A binder for this site on a MerR family transcriptional regulator from Polaribacter faced two kinds of chemistry at once. The largely helical surface carried acidic side chains, which are costly to bury without polar partners, alongside aliphatic and aromatic ones, which favor close nonpolar packing. Every structure and binding outcome described here came from computation, and none was measured.

Target sequence: MEYNIIASPLANSTYLQNIDYLEMHWSEKEVINFITKVSDIIIILKLSPETFKKWEKDKTIHKVEVLKQITLYYQIATKDVELLLFFNNLQDPNKLNEFLQ

Starting antibody Fv: VH: QVKLVESGGGVVQPGRSLRLSCEASGFTFSDYDMHWVRQAPGKGLEWVAVIRHKRGTKYYADSVKGRFTISRDNSKNTVFMQMDSLRAEDTAVYYCHRRGLYYDGGDLYWGQGTLVTVSS VL: DIQMTQSPSTLSASVGDRVTITCRASQFLFLGLAWYQQKPGKAPKLLIYKNTNLKSGVPSRFSGSGSETHFTLTISSLQPDDVATYYCQELNFPFTTFGQGTKVEIK

Backbone model:
């Protein structure tokens, strides 16, 4: 069974914001690495979305490290996986709660 | 009205250089990433390079990396491509191409292209 | 790298036929897909953006469908003016990639 992948508006905007961050503080190589790892994770999510850990503060939300500095948060519904946001781990962790609640 | 006008194409021998220009009008040039896309005679479209608007970060197709350099001058609303060490397989029409900043597919524009021919 | 597989490579149909062209992406397309029509000696002309949105001035017989990795361009009733090569373009940031093209001809 394959799940449909849906990206929220916040997931789309934080995806782009993290590319901007990686261009500023890292390199072209790290941007390509981020894009590639997101694609690999989505392949896993389509088939086995329960593979990655649940978020401690809300067990309906899962998380997966894309890069050391960037974590993807997502939710599983009946036939869909909803990508919620790409969080830069160097931010204030209280902002994560604001975005997801 | 968005307008993109390429220039600088021509006929050159292998190993030589050319510089392409694309003059833009009808939009705030400094807000947009700019691309070069090429099409060899009788072939499909091939993306070549992009220069990002925010920090000027540059990305290249593997086929041109190390030989081509994209650049921009926001004061002249112009994007450039310096093409060094040209090869016969670089023969193509080169299009200037603009994409939108935030998912607005209506912001997809093309110039008319400039022909580069690399032959002995 | 994203691979765009466009099919068929050549399509021959009669005036009035329904024509369908497909693109498959090797990866999820966050920013969607565009469809272009290109006639010889001309720059590509945008038909569809964001998978399904018809560009202003494009005839309503053109439509786009699909999402994620599977996308379709449909011409509901083929006209002589629709003879052209059609390309899909993935819009993944910061690069872009094109399908191989589909040449549409009239029998």
């Amino acid at each position: 069974m394959e799940y449909n992948i849906i990206a929220s508006p916040l997931a789309n905007s934080t995806y782009l914001q993290n590319i901007d961050y990686l261009e500023m503080h890292w390199s072209e190589k790290e941007v390509i690495n981020f894009i590639t790892k997101v694609s690999d994770i989505i392949i896993i999510l389509k088939l086995s979305p329960e593979t990655f850990k649940k978020w401690e503060k809300d067990k309906t939300i899962h998380k997966v490290e894309v890069l050391k500095q960037i974590t993807l948060y997502y939710q599983i519904a009946t036939k869909d996986v909803e990508l919620l946001l790409f969080f830069n781990n160097l931010q204030d962790p209280n902002k994560l709660n604001e975005f997801l609640q | 009205q968005v307008k993109l006008v390429e220039s600088g194409g021509g006929v050159v021998q292998p190993g030589r250089s050319l510089r392409l220009s694309c003059e833009a009008s009808g939009f705030t040039f400094s807000d947009y990433d700019m691309h070069w896309v090429r099409q060899a005679p009788g072939k499909g479209l091939e993306w070549v390079a992009v220069i990002r608007h925010k920090r000027g970060t540059k990305y290249y197709a593997d086929s041109v990396k190390g030989r081509f350099t994209i650049s921009r001058d926001n004061s002249k609303n112009t994007v450039f491509m310096q093409m060094d060490s040209l090869r016969a397989e670089d023969t193509a029409v080169y299009y200037c191409h603009r994409r939108g900043l935030y998912y607005d597919g209506g912001d997809l524009y093309w110039g008319q292209g400039t022909l580069v021919t690399v032959s002995s | 790298d994203i691979q765009m597989t466009q099919s068929p490579s050549t399509l021959s149909a009669s005036v009035g036929d329904r024509v369908t062209i497909t693109c498959r992406a090797s990866q999820f397309l966050f920013l969607g897909l565009a469809w272009y029509q290109q006639k010889p000696g001309k720059a590509p002309k945008l038909l569809i953006y964001k998978n399904t949105n018809l560009k202003s001035g494009v005839p309503s017989r053109f439509s786009g469908s699909g999402s994620e990795t599977h996308f379709t361009l449909t011409i509901s009733s083929l006209q002589p003016d629709d003879v052209a090569t059609y390309y899909c373009q993935e819009l993944n940031f910061p690069f872009t990639t094109f399908g191989q093209g589909t040449k549409v001809e009239i029998k």

Binder residues carry H: or L: for the heavy or light chain, while target residues have no prefix; numbering is sequential along each chain. In the starting model, H:R52 formed salt bridges with D20 and E23, H:K54 paired with D20, and H:Y59 hydrogen-bonded to E23. On the nonpolar side, L:F30 sat among A7, Y15, V38, I42, L83 and F86. Each design was made from the template, the best design up to that point.

With H:R52->G + H:Y59->I + L:F93->Y, predicted affinity fell sharply. The CDR-H2 mutations removed the charge and hydroxyl that had engaged E23, while the CDR-L3 mutation added a hydroxyl to a ring that had rested on L16 and I19. No reliable pose emerged, so blaming the lost polar bonds remained an inference.

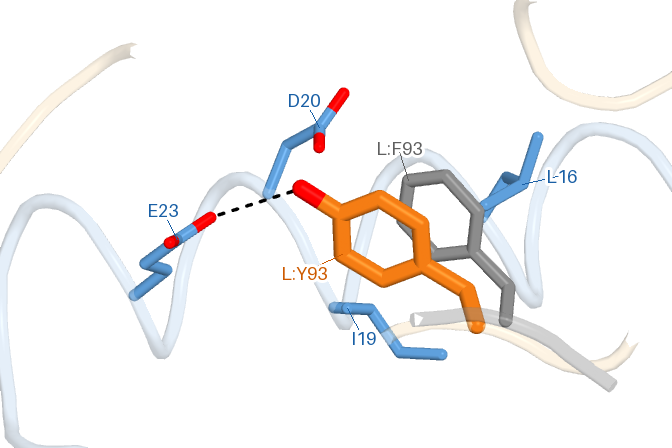
L:F93->Y near L16, I19, D20 and E23, with the old side chain gray, the new one orange and target residues blue. Here and below, any dashes link polar atoms that lie close in one sampled model; the text goes by what most predictions agree on, which may be fewer bonds.

H:R52->W + L:F28->I was also predicted to diminish binding greatly. Tryptophan could not replace the arginine's salt bridges, and isoleucine removed the CDR-L1 ring that had lain against I5 and I42. The model could not place this binder with any certainty.

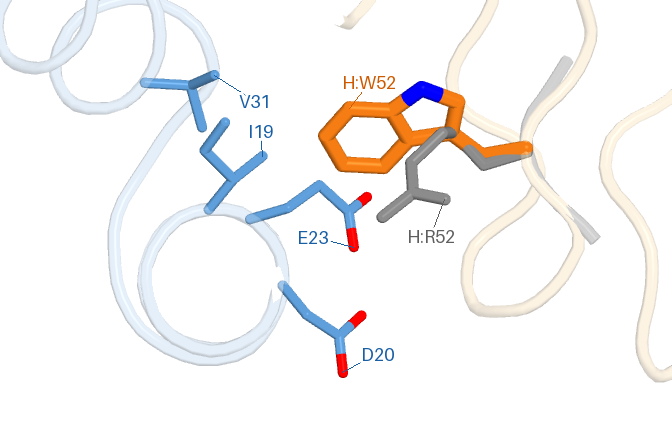
H:R52->W beside target residues I19, D20, E23 and V31.

The modelled interface improved with H:L101->P + L:F28->Y + L:T96->S, which became the template. L:Y28 kept I42, traded I5 for S39 and made a backbone hydrogen bond with that serine. H:P101 in CDR-H3 only grazed L16, and position L:96 made no lasting contact either way. Elsewhere, L:Q27 bonded to T36, L:L31 reached Y15 and L:P94 met V31, although L:F93 left L16 and I19. The light-chain loops may have settled more favorably, but no single mutation could be credited.

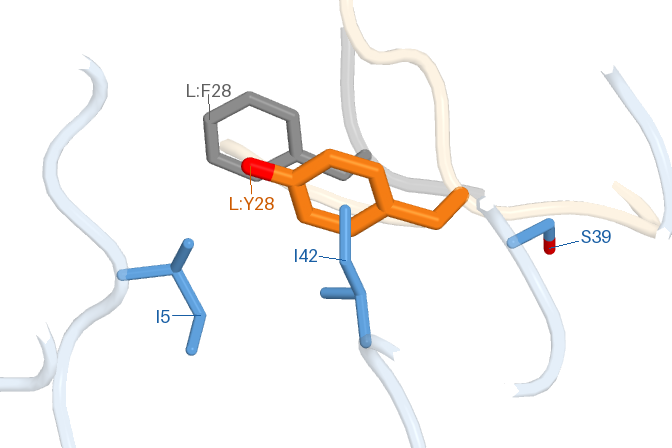
L:F28->Y with target residues I5, S39 and I42.

After H:Y59->F + H:Y103->W + L:Y28->D, the modelled interaction got much weaker. H:F59 touched E28 and I32 but lacked the hydroxyl that had bonded to E23. L:D28 gave up S39 and formed a salt bridge with K46, H:W103 reached L16, and H:K54 lost its pairing with D20. The new contacts apparently did not repay the losses.

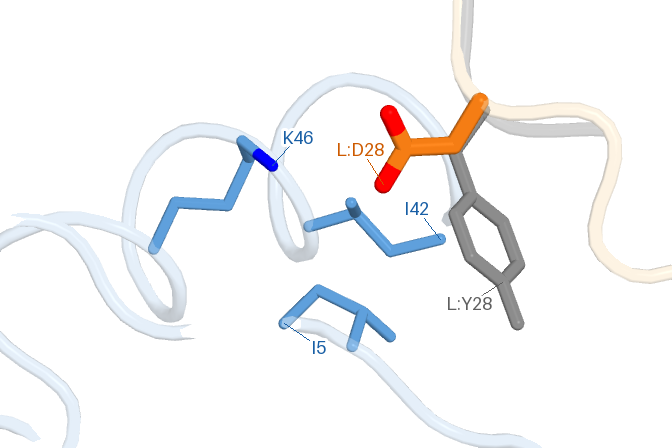
L:Y28->D near I5, I42 and K46, with the old binder superimposed on the new pose.

L:Q27->S + L:F30->I was less likely to bind, by the model. The short serine lost the hydrogen bond to T36 and scarcely reached S39. Isoleucine retained Y15 and F86 but let go of A7, N12, I42 and L83, suggesting that it underfilled the pocket the ring had occupied.

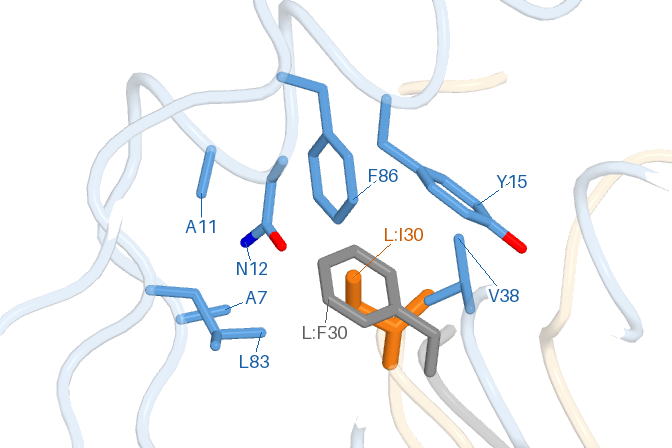
L:F30->I amid A7, N12, Y15, L83 and F86 of the target.

Predicted affinity fell steeply for H:R55->K + H:Y59->L + H:P101->N. H:K55 still lay on M24 and added E23, but H:L59 kept only E28, and H:N101 lost the faint touch on L16. The pose shifted, parting L:Y28 from S39 and breaking the bond between L:Q27 and T36. H:T57 picked up a hydrogen bond to E23, seemingly a poor substitute for the tyrosine's.

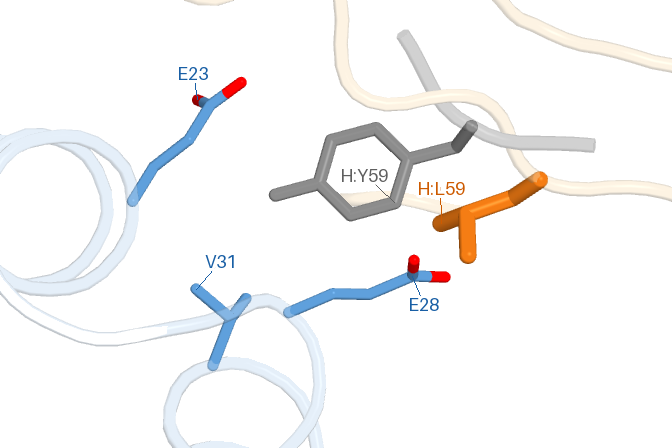
H:Y59->L beside target residues E23, E28 and V31.

Under H:R52->I + L:F30->W + L:F93->K, the modelled interface deteriorated badly. Isoleucine offered D20 and E23 no charge, tryptophan may have crowded the pocket, and lysine put a charge where a ring had brushed I35. Without a dependable pose, these explanations could not be checked.

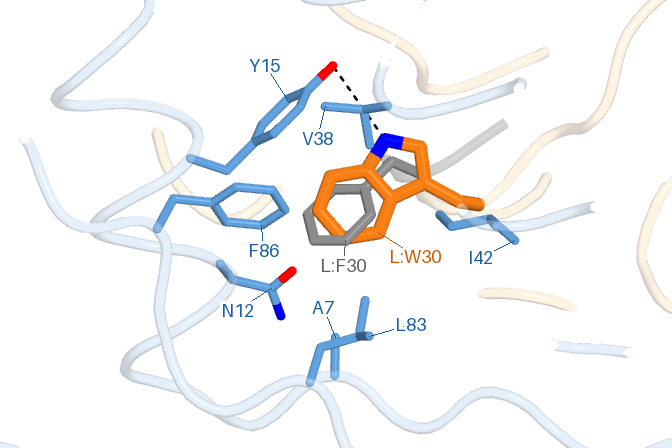
L:F30->W among A7, N12, Y15, V38, I42, L83 and F86.

H:F29->I + H:T57->V was predicted to boost binding and was carried forward. Valine leaned on E23 just as the similarly shaped threonine had, and position H:29 in CDR-H1 had no stable target contact before or after. Their own contacts therefore did not explain the gain. H:H53 acquired a hydrogen bond to D20, perhaps through a small adjustment of the loops.

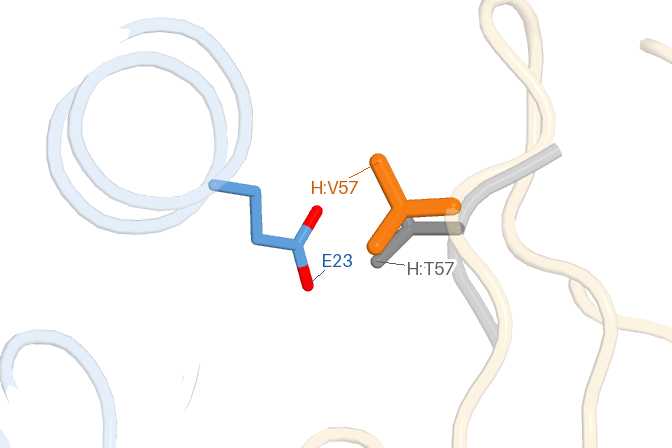
H:T57->V next to target residue E23.

The modelled interaction got weaker with H:R55->V + L:F30->V + L:F93->V. H:V55 preserved the contact with M24, and L:V93 touched L16 and I19 instead of I32 and I35. L:V30, however, held only Y15, and L:Q27 lost T36. A poorly filled pocket was again a plausible cause.

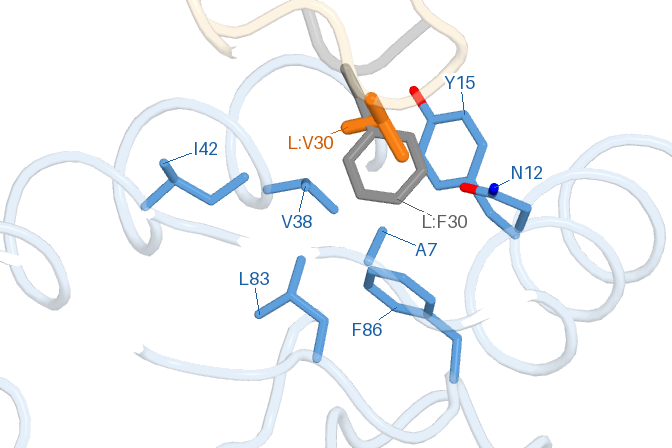
L:F30->V with A7, N12, Y15, V38, I42, L83 and F86.

H:H53->Y + H:V57->T + L:Y28->F made binding far less likely, by the model. Locally, little changed: H:Y53 still bonded to D20, H:T57 lay on E23, and L:F28 kept S39 and I42 while adding I5. The losses appeared elsewhere, between L:Q27 and T36 and between L:N92 and Y15. Two mutations reversed earlier accepted changes, but the contacts hardly accounted for so large a drop.

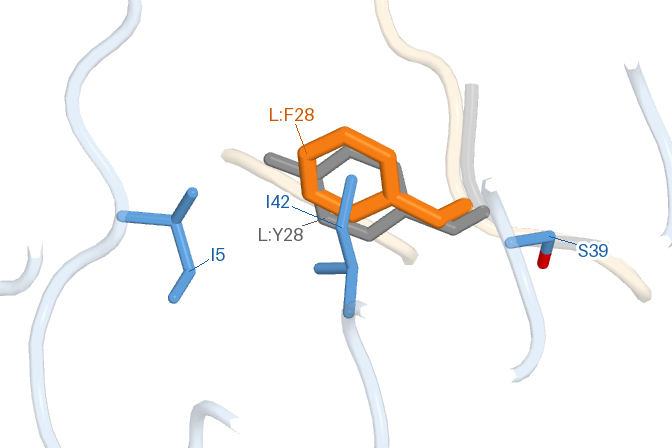
L:Y28->F alongside target residues I5, S39 and I42.

Predicted affinity rose with H:Y103->S + L:F30->Y + L:N92->Q, giving a new template. L:Y30 preserved the ring's packing against A7, Y15, I42, L83 and F86 and added a hydrogen bond to N12, a sensible match for a greasy pocket with a polar neighbor. L:Q92 exchanged a bond to Y15 for contact with I35, and H:S103 gave up only a marginal touch on L16. L:Q27 also bonded to S39 and L:Y28 reached I43, so the benefit may have been shared.

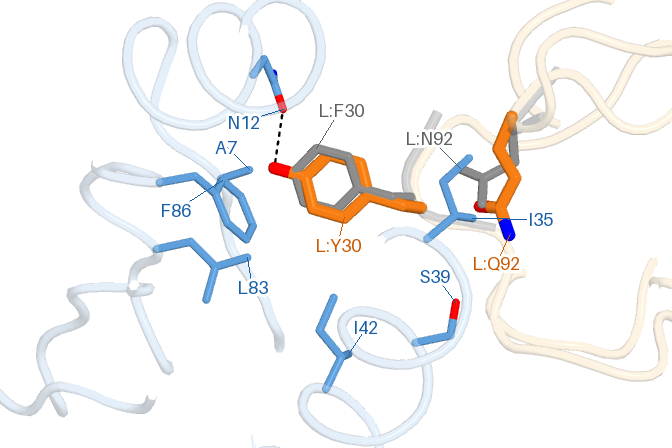
L:F30->Y + L:N92->Q near A7, N12, I35, S39, I42, L83 and F86.

For H:Y59->V + L:Y28->K, the modelled interface deteriorated severely. Valine could not reproduce the hydrogen bond to E23, and lysine replaced the ring on S39, I42 and I43 with a flexible, charged chain. No trustworthy pose was available to show which mattered more.

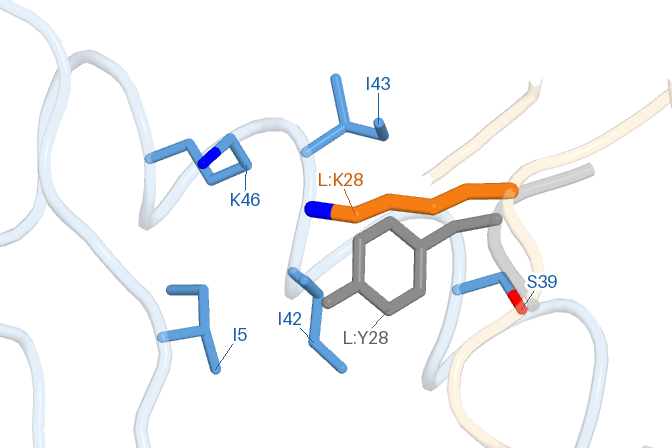
L:Y28->K, overlaid on the earlier design's pose, with I5, S39, I42, I43 and K46.

H:H53->W + L:Y30->M was predicted to diminish binding. Tryptophan lost the histidine's bond to D20 and found no steady partner. Methionine retained Y15, L83 and F86 but missed A7, I42 and the bond to N12, suggesting that hydrophobic character alone was not enough there.

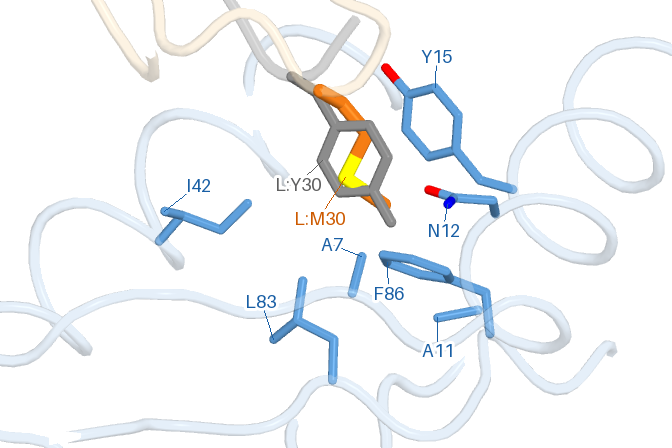
L:Y30->M amid A7, N12, Y15, I42, L83 and F86 of the target.

A large fall in predicted affinity followed H:Y59->Q + H:Y102->F + L:Y30->R. The mutations replaced tyrosines that had engaged E23, L16 and the pocket, respectively, and the model settled on no clear pose. Burying arginine among nonpolar residues would probably be costly, and glutamine may not have matched the reach and packing of H:Y59.

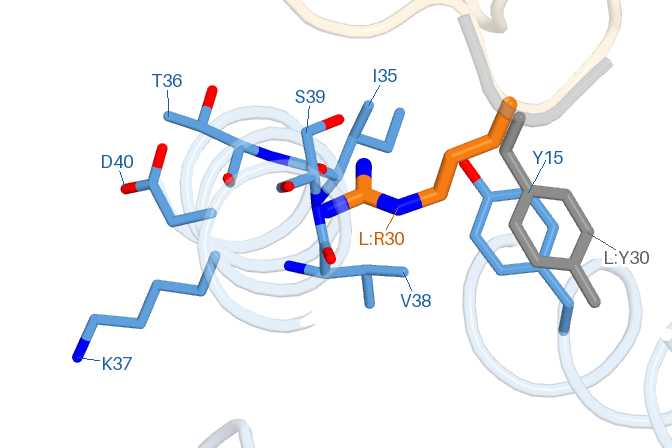
L:Y30->R, overlaid on the earlier design's pose, with Y15 and the stretch from I35 to D40.

With L:Y28->F + L:Y30->F, the modelled interaction got weaker. L:F30 kept the nonpolar contacts but lost the bond to N12. L:F28 retained its backbone bond with S39 and traded I43 for I5, while L:Q27 lost its own bond to S39. Since only two hydroxyls were removed, at least one appeared to be useful.

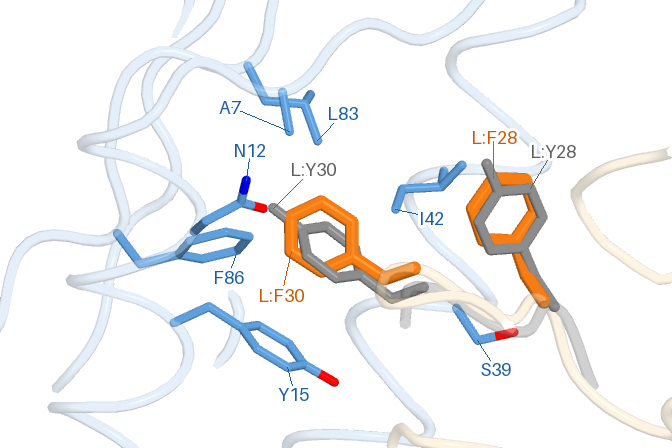
L:Y28->F + L:Y30->F with A7, N12, Y15, S39, I42, L83 and F86.

The best design overall combined H:F29->I + H:T57->V + H:L101->P + H:Y103->S + L:F28->Y + L:F30->Y + L:N92->Q + L:T96->S. Its predicted affinity was far above that of the starting antibody, and its interface was modelled with confidence.

Its sequence: VH: QVKLVESGGGVVQPGRSLRLSCEASGFTISDYDMHWVRQAPGKGLEWVAVIRHKRGVKYYADSVKGRFTISRDNSKNTVFMQMDSLRAEDTAVYYCHRRGPYSDGGDLYWGQGTLVTVSS VL: DIQMTQSPSTLSASVGDRVTITCRASQYLYLGLAWYQQKPGKAPKLLIYKNTNLKSGVPSRFSGSGSETHFTLTISSLQPDDVATYYCQELQFPFSTFGQGTKVEIK

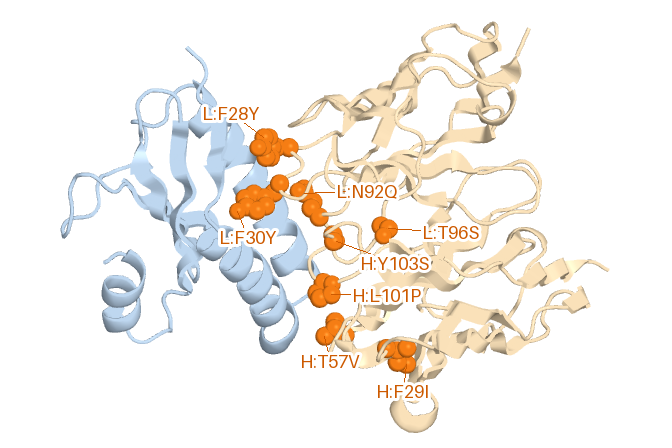
The whole final complex, with the target pale blue, the binder pale orange and side chains that differ from the start as orange spheres.

On the acidic side of this target, the predictions favored a positive charge supported by hydrogen-bonding rings: arginine at H:52 for D20 and E23, tyrosine at H:59 for E23 and E28, and histidine at H:53 for D20, with valine nearby at H:57. Every design that replaced H:R52 or H:Y59 fared far worse in the model, although each also carried other mutations.

On the nonpolar side, they favored tyrosine at L:30, filling the pocket and bonding to N12, and tyrosine at L:28, lying across S39, I42 and I43. Glutamine at L:27 had the reach to bond with T36 and S39, while L:Q92 through L:F95 covered V31, I32 and I35. The predictions argued against designs with aliphatic residues, methionine or tryptophan at L:30, with a charge at L:28 or L:30, or without the arginine and tyrosine that held E23.